Scientist: The target is a RelE/ParE family toxin from a type II toxin-antitoxin system of Thermomonosporaceae, and the binder is a 76-residue minibinder.

Target: MPDHLVVARSLRLQIASMAPHYRTAIQLVIMSLLSDPIPPDAKPLGIEDLEHAHYTVTRDDVTVYYLVMGETVVINNAHPDS

Starting design: MSSDNGENIAIAKMSDAELNYEVGILKKRARGLAEEFPQFRDEIEEALREADRAEDPREKLKILIKMITKVLVELQ

Here is the predicted structure of the unmutated complex.
């Protein structure tokens, strides 16, 4: 079970600038990945020559891209779907 | 009934329009990283040029995600 979550400052600022309902939805997805980094709705990204497993999760009109690196979840990006 | 695992692969299920939308978002993310971490600016700019040269939006997305991941991992 992961015990570290990495969200770079530029991404935190990007999320903070979003409309509140997108910000809330993204935050809930990100926090849920600490409990289960590969939930049933996670889709493998499909890039084969990467060292770490990469996934997307889409919920409530937002998409989060992340990778699992041992005990750490690293968030690559998060954005509204439209 | 058993699921078809091939249908769960994100990039395999995306249309060209969806891929192009994601590529645009990832380019903005990459530029933000270059501003936040100038030591990676040259690597990020090269990946942006490589993505622009690719014709297939699926390949563009792969190039950009690999670069963003490399930067984020190297910062850990």
């Amino acid at each position: 079970m992961p015990d570290h979550l990495v969200v770079a400052r530029s991404l935190r600022l990007q999320i903070a600038s979003m409309a509140p309902h997108y910000r809330t939805a993204i935050q809930l997805v990100i926090m849920s990945l600490l409990s289960d980094p590969i939930p049933p709705d996670a889709k493998p990204l499909g890039i084969e020559d990467l060292e770490h497993a990469h996934y997307t999760v889409t919920r409530d009109d937002v998409t989060v891209y992340y990778l699992v690196m041992g005990e750490t979840v690293v968030i690559n990006n998060a954005h509204p779907d439209s | 009934m058993s699921s078809d695992n091939g249908e769960n692969i994100a990039i395999a299920k995306m249309s060209d329009a969806e891929l192009n939308y994601e590529v645009g978002i990832l380019k903005k993310r990459a530029r933000g990283l270059a501003e936040e971490f100038p030591q990676f600016r040259d690597e990020i700019e090269e990946a942006l040029r490589e993505a622009d040269r690719a014709e297939d939006p699926r390949e563009k997305l792969k190039i950009l995600i690999k670069m963003i991941t490399k930067v984020l991992v190297e910062l850990q």

How does the binder sit?

Colleague: Every structure and binding change here is a computed prediction, not a measurement. The binder's first helix runs from target Asp81 and His79 past Asn77 to Ser10. Its third helix lies over strand residues including target His54, Leu67 and Asn76. In a loop, binder Ala10 and Ile11 pair backbones with target Pro44 and Leu45. Each round tests one binder mutation against the template, the best design so far.

Scientist: In helix 3, Thr69 hydrogen-bonds to target His54 and Asn76 and touches Leu67. How does Thr69→Ser compare with the template in affinity?

Colleague: It is predicted to outperform it by far, and becomes the template. Serine keeps both hydrogen bonds and rests against His54. Binder Val73 now meets target Leu67, though binder Lys66 loses its salt bridge to target Asp49. Dropping the methyl group may let the helix settle more comfortably.

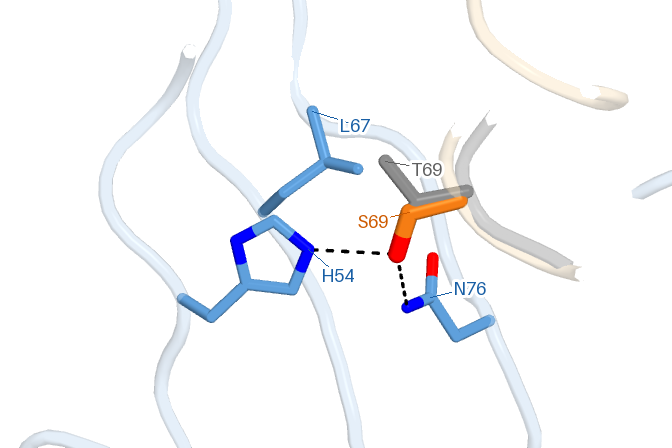
Thr69→Ser, with the old side chain gray, the new one orange, and target His54, Leu67 and Asn76 blue. In every panel, a dashed line is a polar contact in that particular model; some don't hold up in repeat predictions, and the text doesn't count them.

Scientist: Glu22, in helix 1, hydrogen-bonds to target Tyr65 and His79. True or false: Glu22→Tyr would favor binding.

Colleague: False; it is predicted to disfavor binding strongly. The variant cannot be placed reliably, so its contacts are unknown. A bulky, neutral ring probably cannot replace the carboxylate's hydrogen bonding.

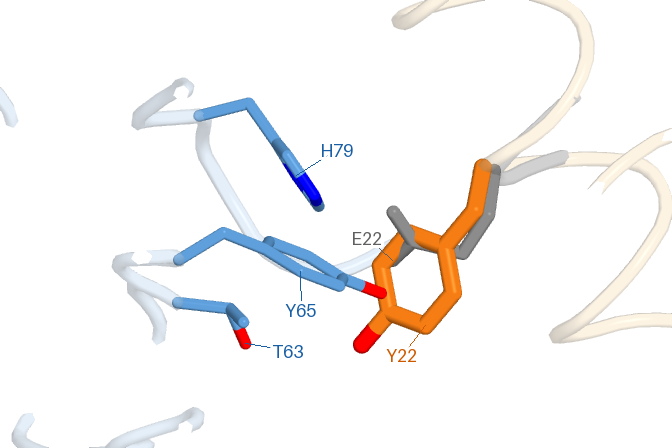
Glu22→Tyr laid onto the template's pose, with target Thr63, Tyr65 and His79.

Scientist: Ile25, in helix 1, leans on target His79. Tell me if Ile25→Trp compromises binding.

Colleague: It doesn't; predicted binding strengthens greatly, and the mutation is kept. Tryptophan retains His79 and reaches target Gln14, Met18 and Pro80, apparently covering a surface too broad for isoleucine.

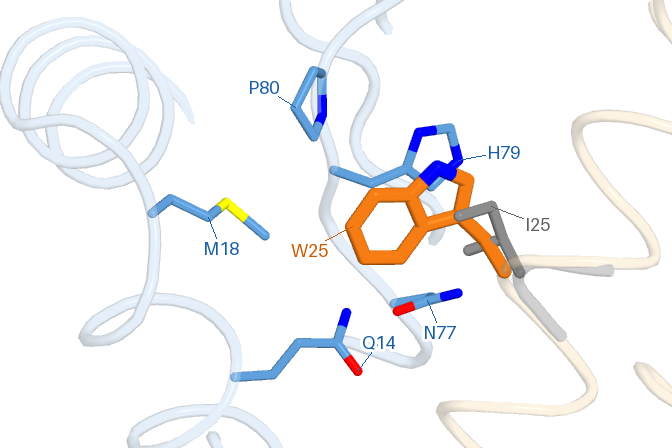
Ile25→Trp with target Gln14, Met18, His79 and Pro80.

Scientist: Further along helix 1, Glu36 hydrogen-bonds to the backbone of target Arg9 and Ser10, and to the serine's side chain. What is the net effect of Glu36→Tyr?

Colleague: Essentially none is predicted, so glutamate stays. Tyrosine gives up those bonds and lies against target Ser10 and Leu13, so packing may offset the loss.

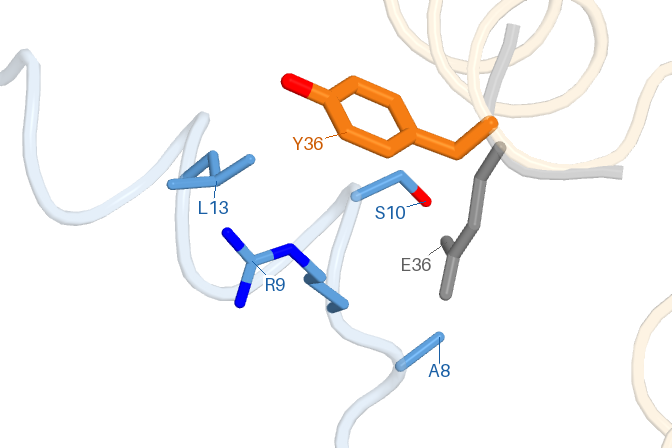
Glu36→Tyr with target Arg9, Ser10 and Leu13.

Scientist: Ile68, in helix 3, touches target Asn76. Does Ile68→Met leave binding better or worse?

Colleague: Neither; modelled binding looks about equal, and the template stands. Methionine meets the same Asn76, and nearby contacts shift without evident benefit.

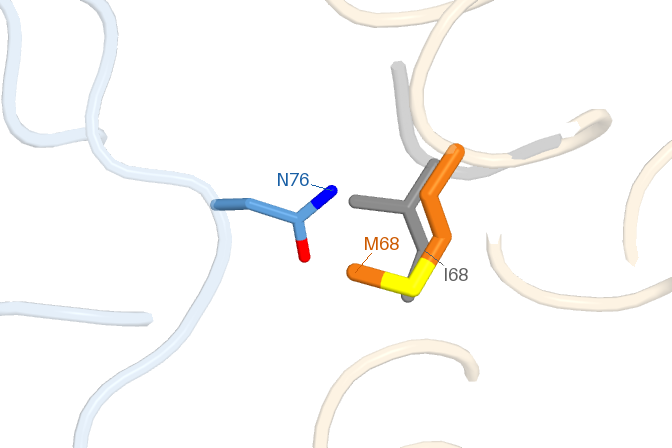
Ile68→Met beside target Asn76.

Scientist: Glu18, in helix 1, only grazes target Ser82. How does Glu18→Arg compare with the template?

Colleague: Its predicted affinity matches closely, and it isn't kept. Arginine adds a salt bridge to target Asp81 and hydrogen bonds to that residue's backbone and to target Thr63. These contacts don't explain the tie, though ordering a flexible side chain and stripping its water may cancel the gain.

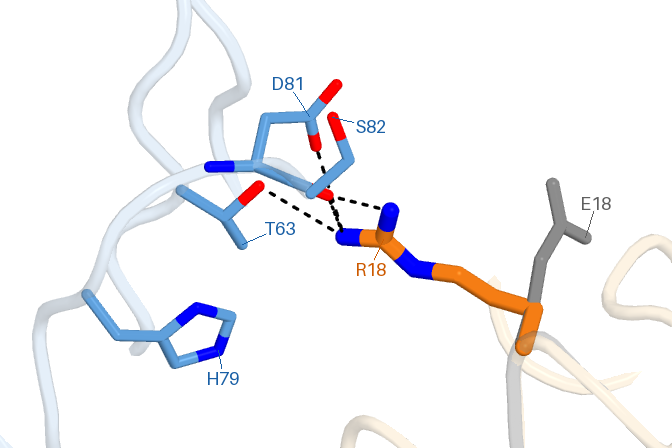
Glu18→Arg with target Thr63, Asp81 and Ser82.

Scientist: Arg29, in helix 1, hydrogen-bonds to target Ser10 and the Asn76 backbone, and contacts Leu11 and Asn77. True or false: Arg29→Lys would favor binding.

Colleague: False; predicted binding is far weaker. Lysine keeps only the Asn77 contact. Since the charge is unchanged, arginine's branched guanidinium group, able to bridge separate parts of the target, is probably what matters.

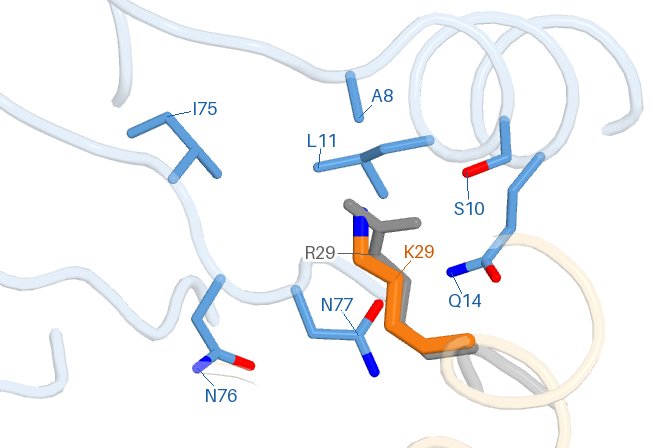
Arg29→Lys with target Ser10, Leu11, Asn76 and Asn77.

Scientist: Tyr21, in helix 1, lies against target His79, Asp81 and Ser82 and hydrogen-bonds to the Pro80 backbone. Does Tyr21→Asp compromise binding?

Colleague: Yes, in the prediction it does. Aspartate merely brushes Ser82, and binder Trp25 loses target Gln14 and Met18. The ring seems to support its neighbor too, and an acid may be unwelcome near Asp81.

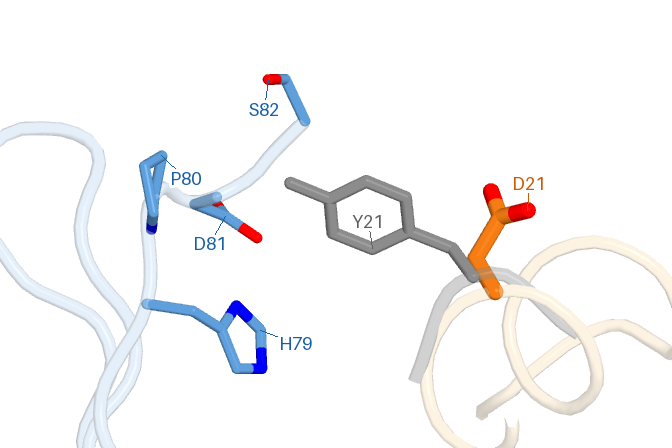
Tyr21→Asp with target His79, Pro80, Asp81 and Ser82.

Scientist: Back to Glu36, bonded to target Arg9 and Ser10. What is the net effect of Glu36→Lys?

Colleague: A net loss in predicted binding. Lysine still touches Ser10, but loses the hydrogen bonds and brings a positive charge near Arg9, which probably repels it.

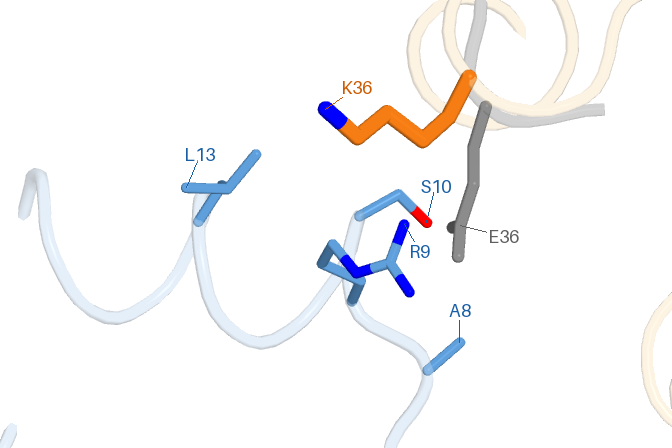
Glu36→Lys with target Arg9, Ser10 and Leu13.

Scientist: Leu26, in helix 1, hardly reaches target Asn77. Does Leu26→Phe leave binding better or worse?

Colleague: Better, as modelled, and this becomes the template. The ring sits against target Tyr65 and Asn77, plausibly filling space that leucine leaves open. Binder Ile11 also gains target Ile47, while binder Ile68 and Ser69 lose their packing and hydrogen bond, respectively, with target Asn76.

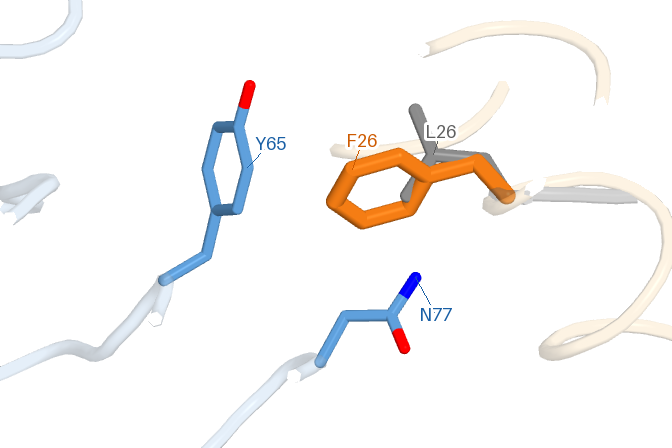
Leu26→Phe with target Tyr65 and Asn77.

Scientist: Ile68 now only skims target Asn76. How does Ile68→Val compare with the template?

Colleague: Computed binding matches closely, so isoleucine stays. Valine restores packing against Asn76, which appears to be worth little here.

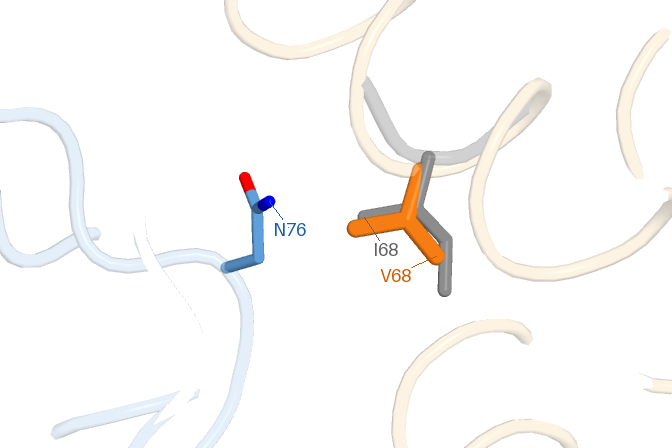
Ile68→Val beside target Asn76.

Scientist: Lys28, in helix 1, has marginal contact with target Gln14. True or false: Lys28→Gly would favor binding.

Colleague: False; binding is expected to be about the same, and lysine stays. Glycine makes no consistent target contact, suggesting that this side chain contributes little.

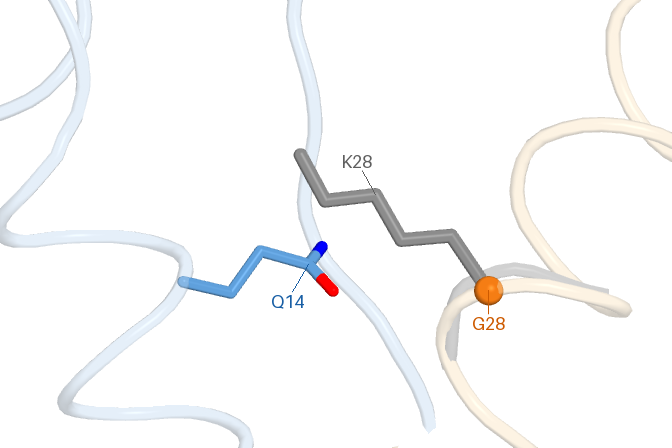
Lys28→Gly beside target Gln14.

Scientist: Gln76, at the binder's C-terminus, rests on target Val6 and Met69. Tell me if Gln76→Tyr compromises binding.

Colleague: No, predicted binding is intact, though with no gain to carry forward. Tyrosine keeps Val6 and loses Met69. A chain end may be too mobile for that to matter.

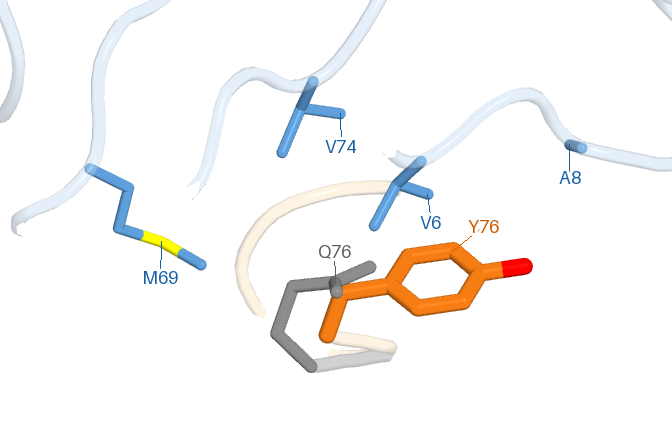
Gln76→Tyr with target Val6, Met69 and Val74.

Scientist: Glu36 still holds target Arg9 and Ser10. What is the net effect of Glu36→Gln?

Colleague: No net effect is predicted, and the template stands. Glutamine touches both and keeps the hydrogen bonds to Ser10, so the negative charge seems dispensable.

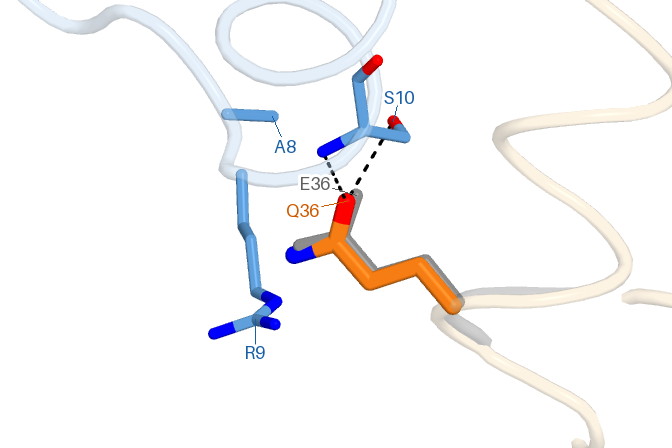
Glu36→Gln with target Ala8, Arg9 and Ser10.

Scientist: Phe26 contacts target Tyr65 and Asn77. Is binding better or worse with Phe26→Trp?

Colleague: Neither, by prediction, so phenylalanine stays. Tryptophan keeps both and adds target Asn76, but binder Trp25 loses a backbone hydrogen bond to Asn77, and binder Ile65 loses Tyr65. Gains and losses may cancel.

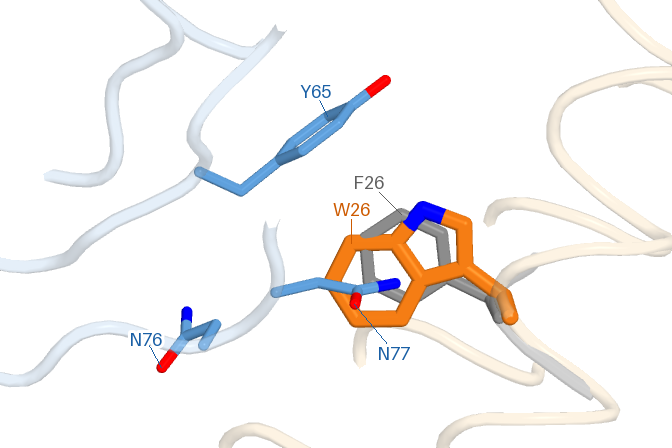
Phe26→Trp with target Tyr65, Asn76 and Asn77.

Scientist: Returning to Gln76, against target Val6 and Met69, how does Gln76→His compare with the template?

Colleague: It is a close match in predicted affinity and isn't adopted. Like tyrosine, histidine keeps only Val6, again suggesting a tolerant position.

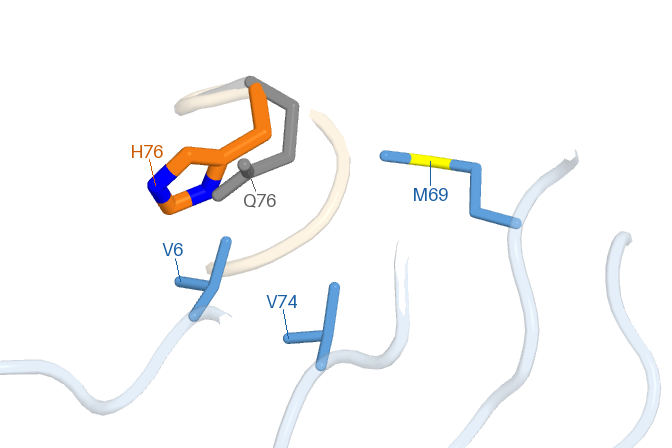
Gln76→His with target Val6, Met69 and Val74.

Scientist: True or false: with Phe26 now in the template, Glu36→Lys would favor binding, replacing the glutamate bonded to target Arg9 and Ser10.

Colleague: False; this time predicted binding is about unchanged, and glutamate stays. Lysine lies against target Ser10 and Leu13 without its charge crowding Arg9. The earlier penalty may therefore reflect where the charge settles more than the lost hydrogen bonds.

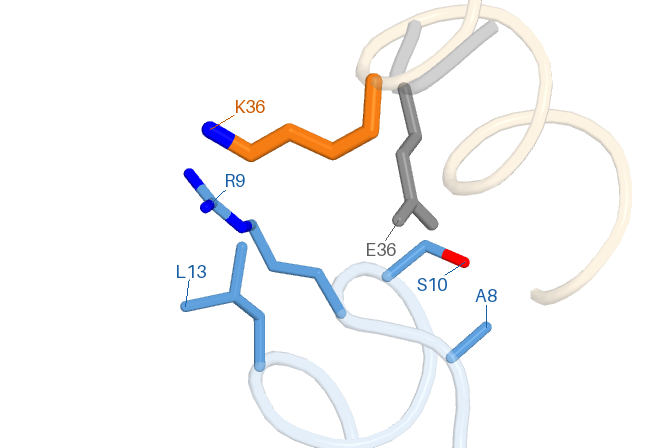
Glu36→Lys with target Ala8, Arg9, Ser10 and Leu13.

Scientist: Glu22 still hydrogen-bonds to target Tyr65 and His79. Does Glu22→Trp compromise binding?

Colleague: Yes, modelled binding is weaker. Tryptophan touches both but hydrogen-bonds only to Tyr65, and binder Ile11 loses its backbone pairing with target Leu45. Together with the tyrosine result, this suggests the site prefers a compact acceptor for both partners.

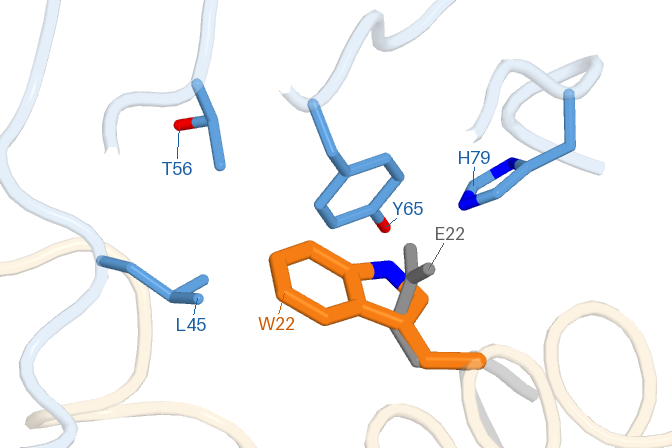
Glu22→Trp with target Leu45, Tyr65 and His79.

Scientist: Lys28 just brushes target Gln14. Does Lys28→Ile leave binding better or worse?

Colleague: Neither; computed binding looks about equal, and it isn't kept. Isoleucine scarcely reaches Gln14 either, consistent with a position at the interface's rim.

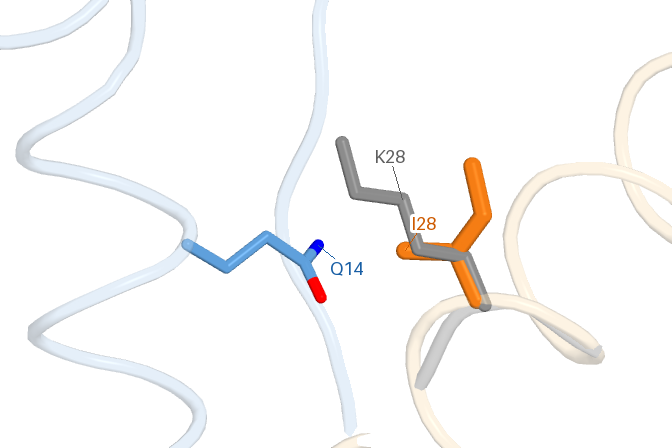
Lys28→Ile beside target Gln14.

Scientist: Which design ranks best overall?

Colleague: The one carrying Thr69→Ser, Ile25→Trp and Leu26→Phe. It has a confidently modelled interface and is predicted to bind far better than the start.

Final design: MSSDNGENIAIAKMSDAELNYEVGWFKKRARGLAEEFPQFRDEIEEALREADRAEDPREKLKILIKMISKVLVELQ

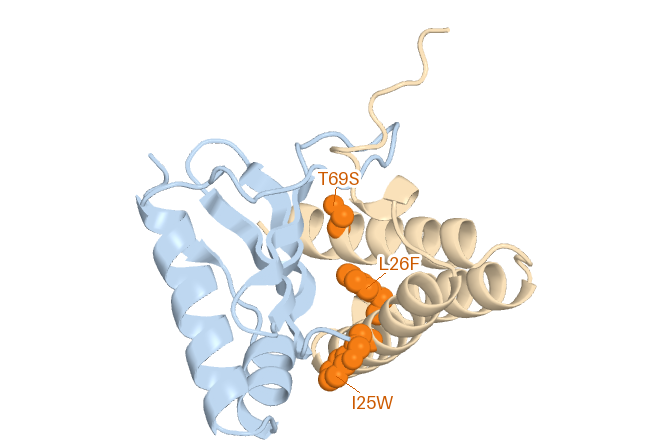
The whole final complex, with the target pale blue, the binder pale orange, and side chains that differ from the start as orange spheres.

Scientist: What does this target want from a binder?

Colleague: The predictions favor aromatic rings at particular sites on helix 1: Tyr21 by the target's C-terminus, Trp25 across target Gln14, Met18, His79 and Pro80, and Phe26 against target Tyr65 and Asn77. Alongside them, they favor precise polar partners, with Glu22 serving target Tyr65 and His79, and Arg29 bridging target Ser10 and Asn76. On helix 3, they prefer a small hydroxyl residue, Ser69, facing target His54. The binder's loop pairing and its hydrophobic Ile65, Leu72 and Val73 also line the interface, though no round tests them.

Binder positions 18, 28, 68 and 76 tolerate the mutations tried without predicted gain, even when contacts are added, and position 36 accepts neutral glutamine or tyrosine. The predictions advise against large rings at binder position 22, lysine at 29, aspartate at 21, and a positive charge at 36 if it settles beside target Arg9.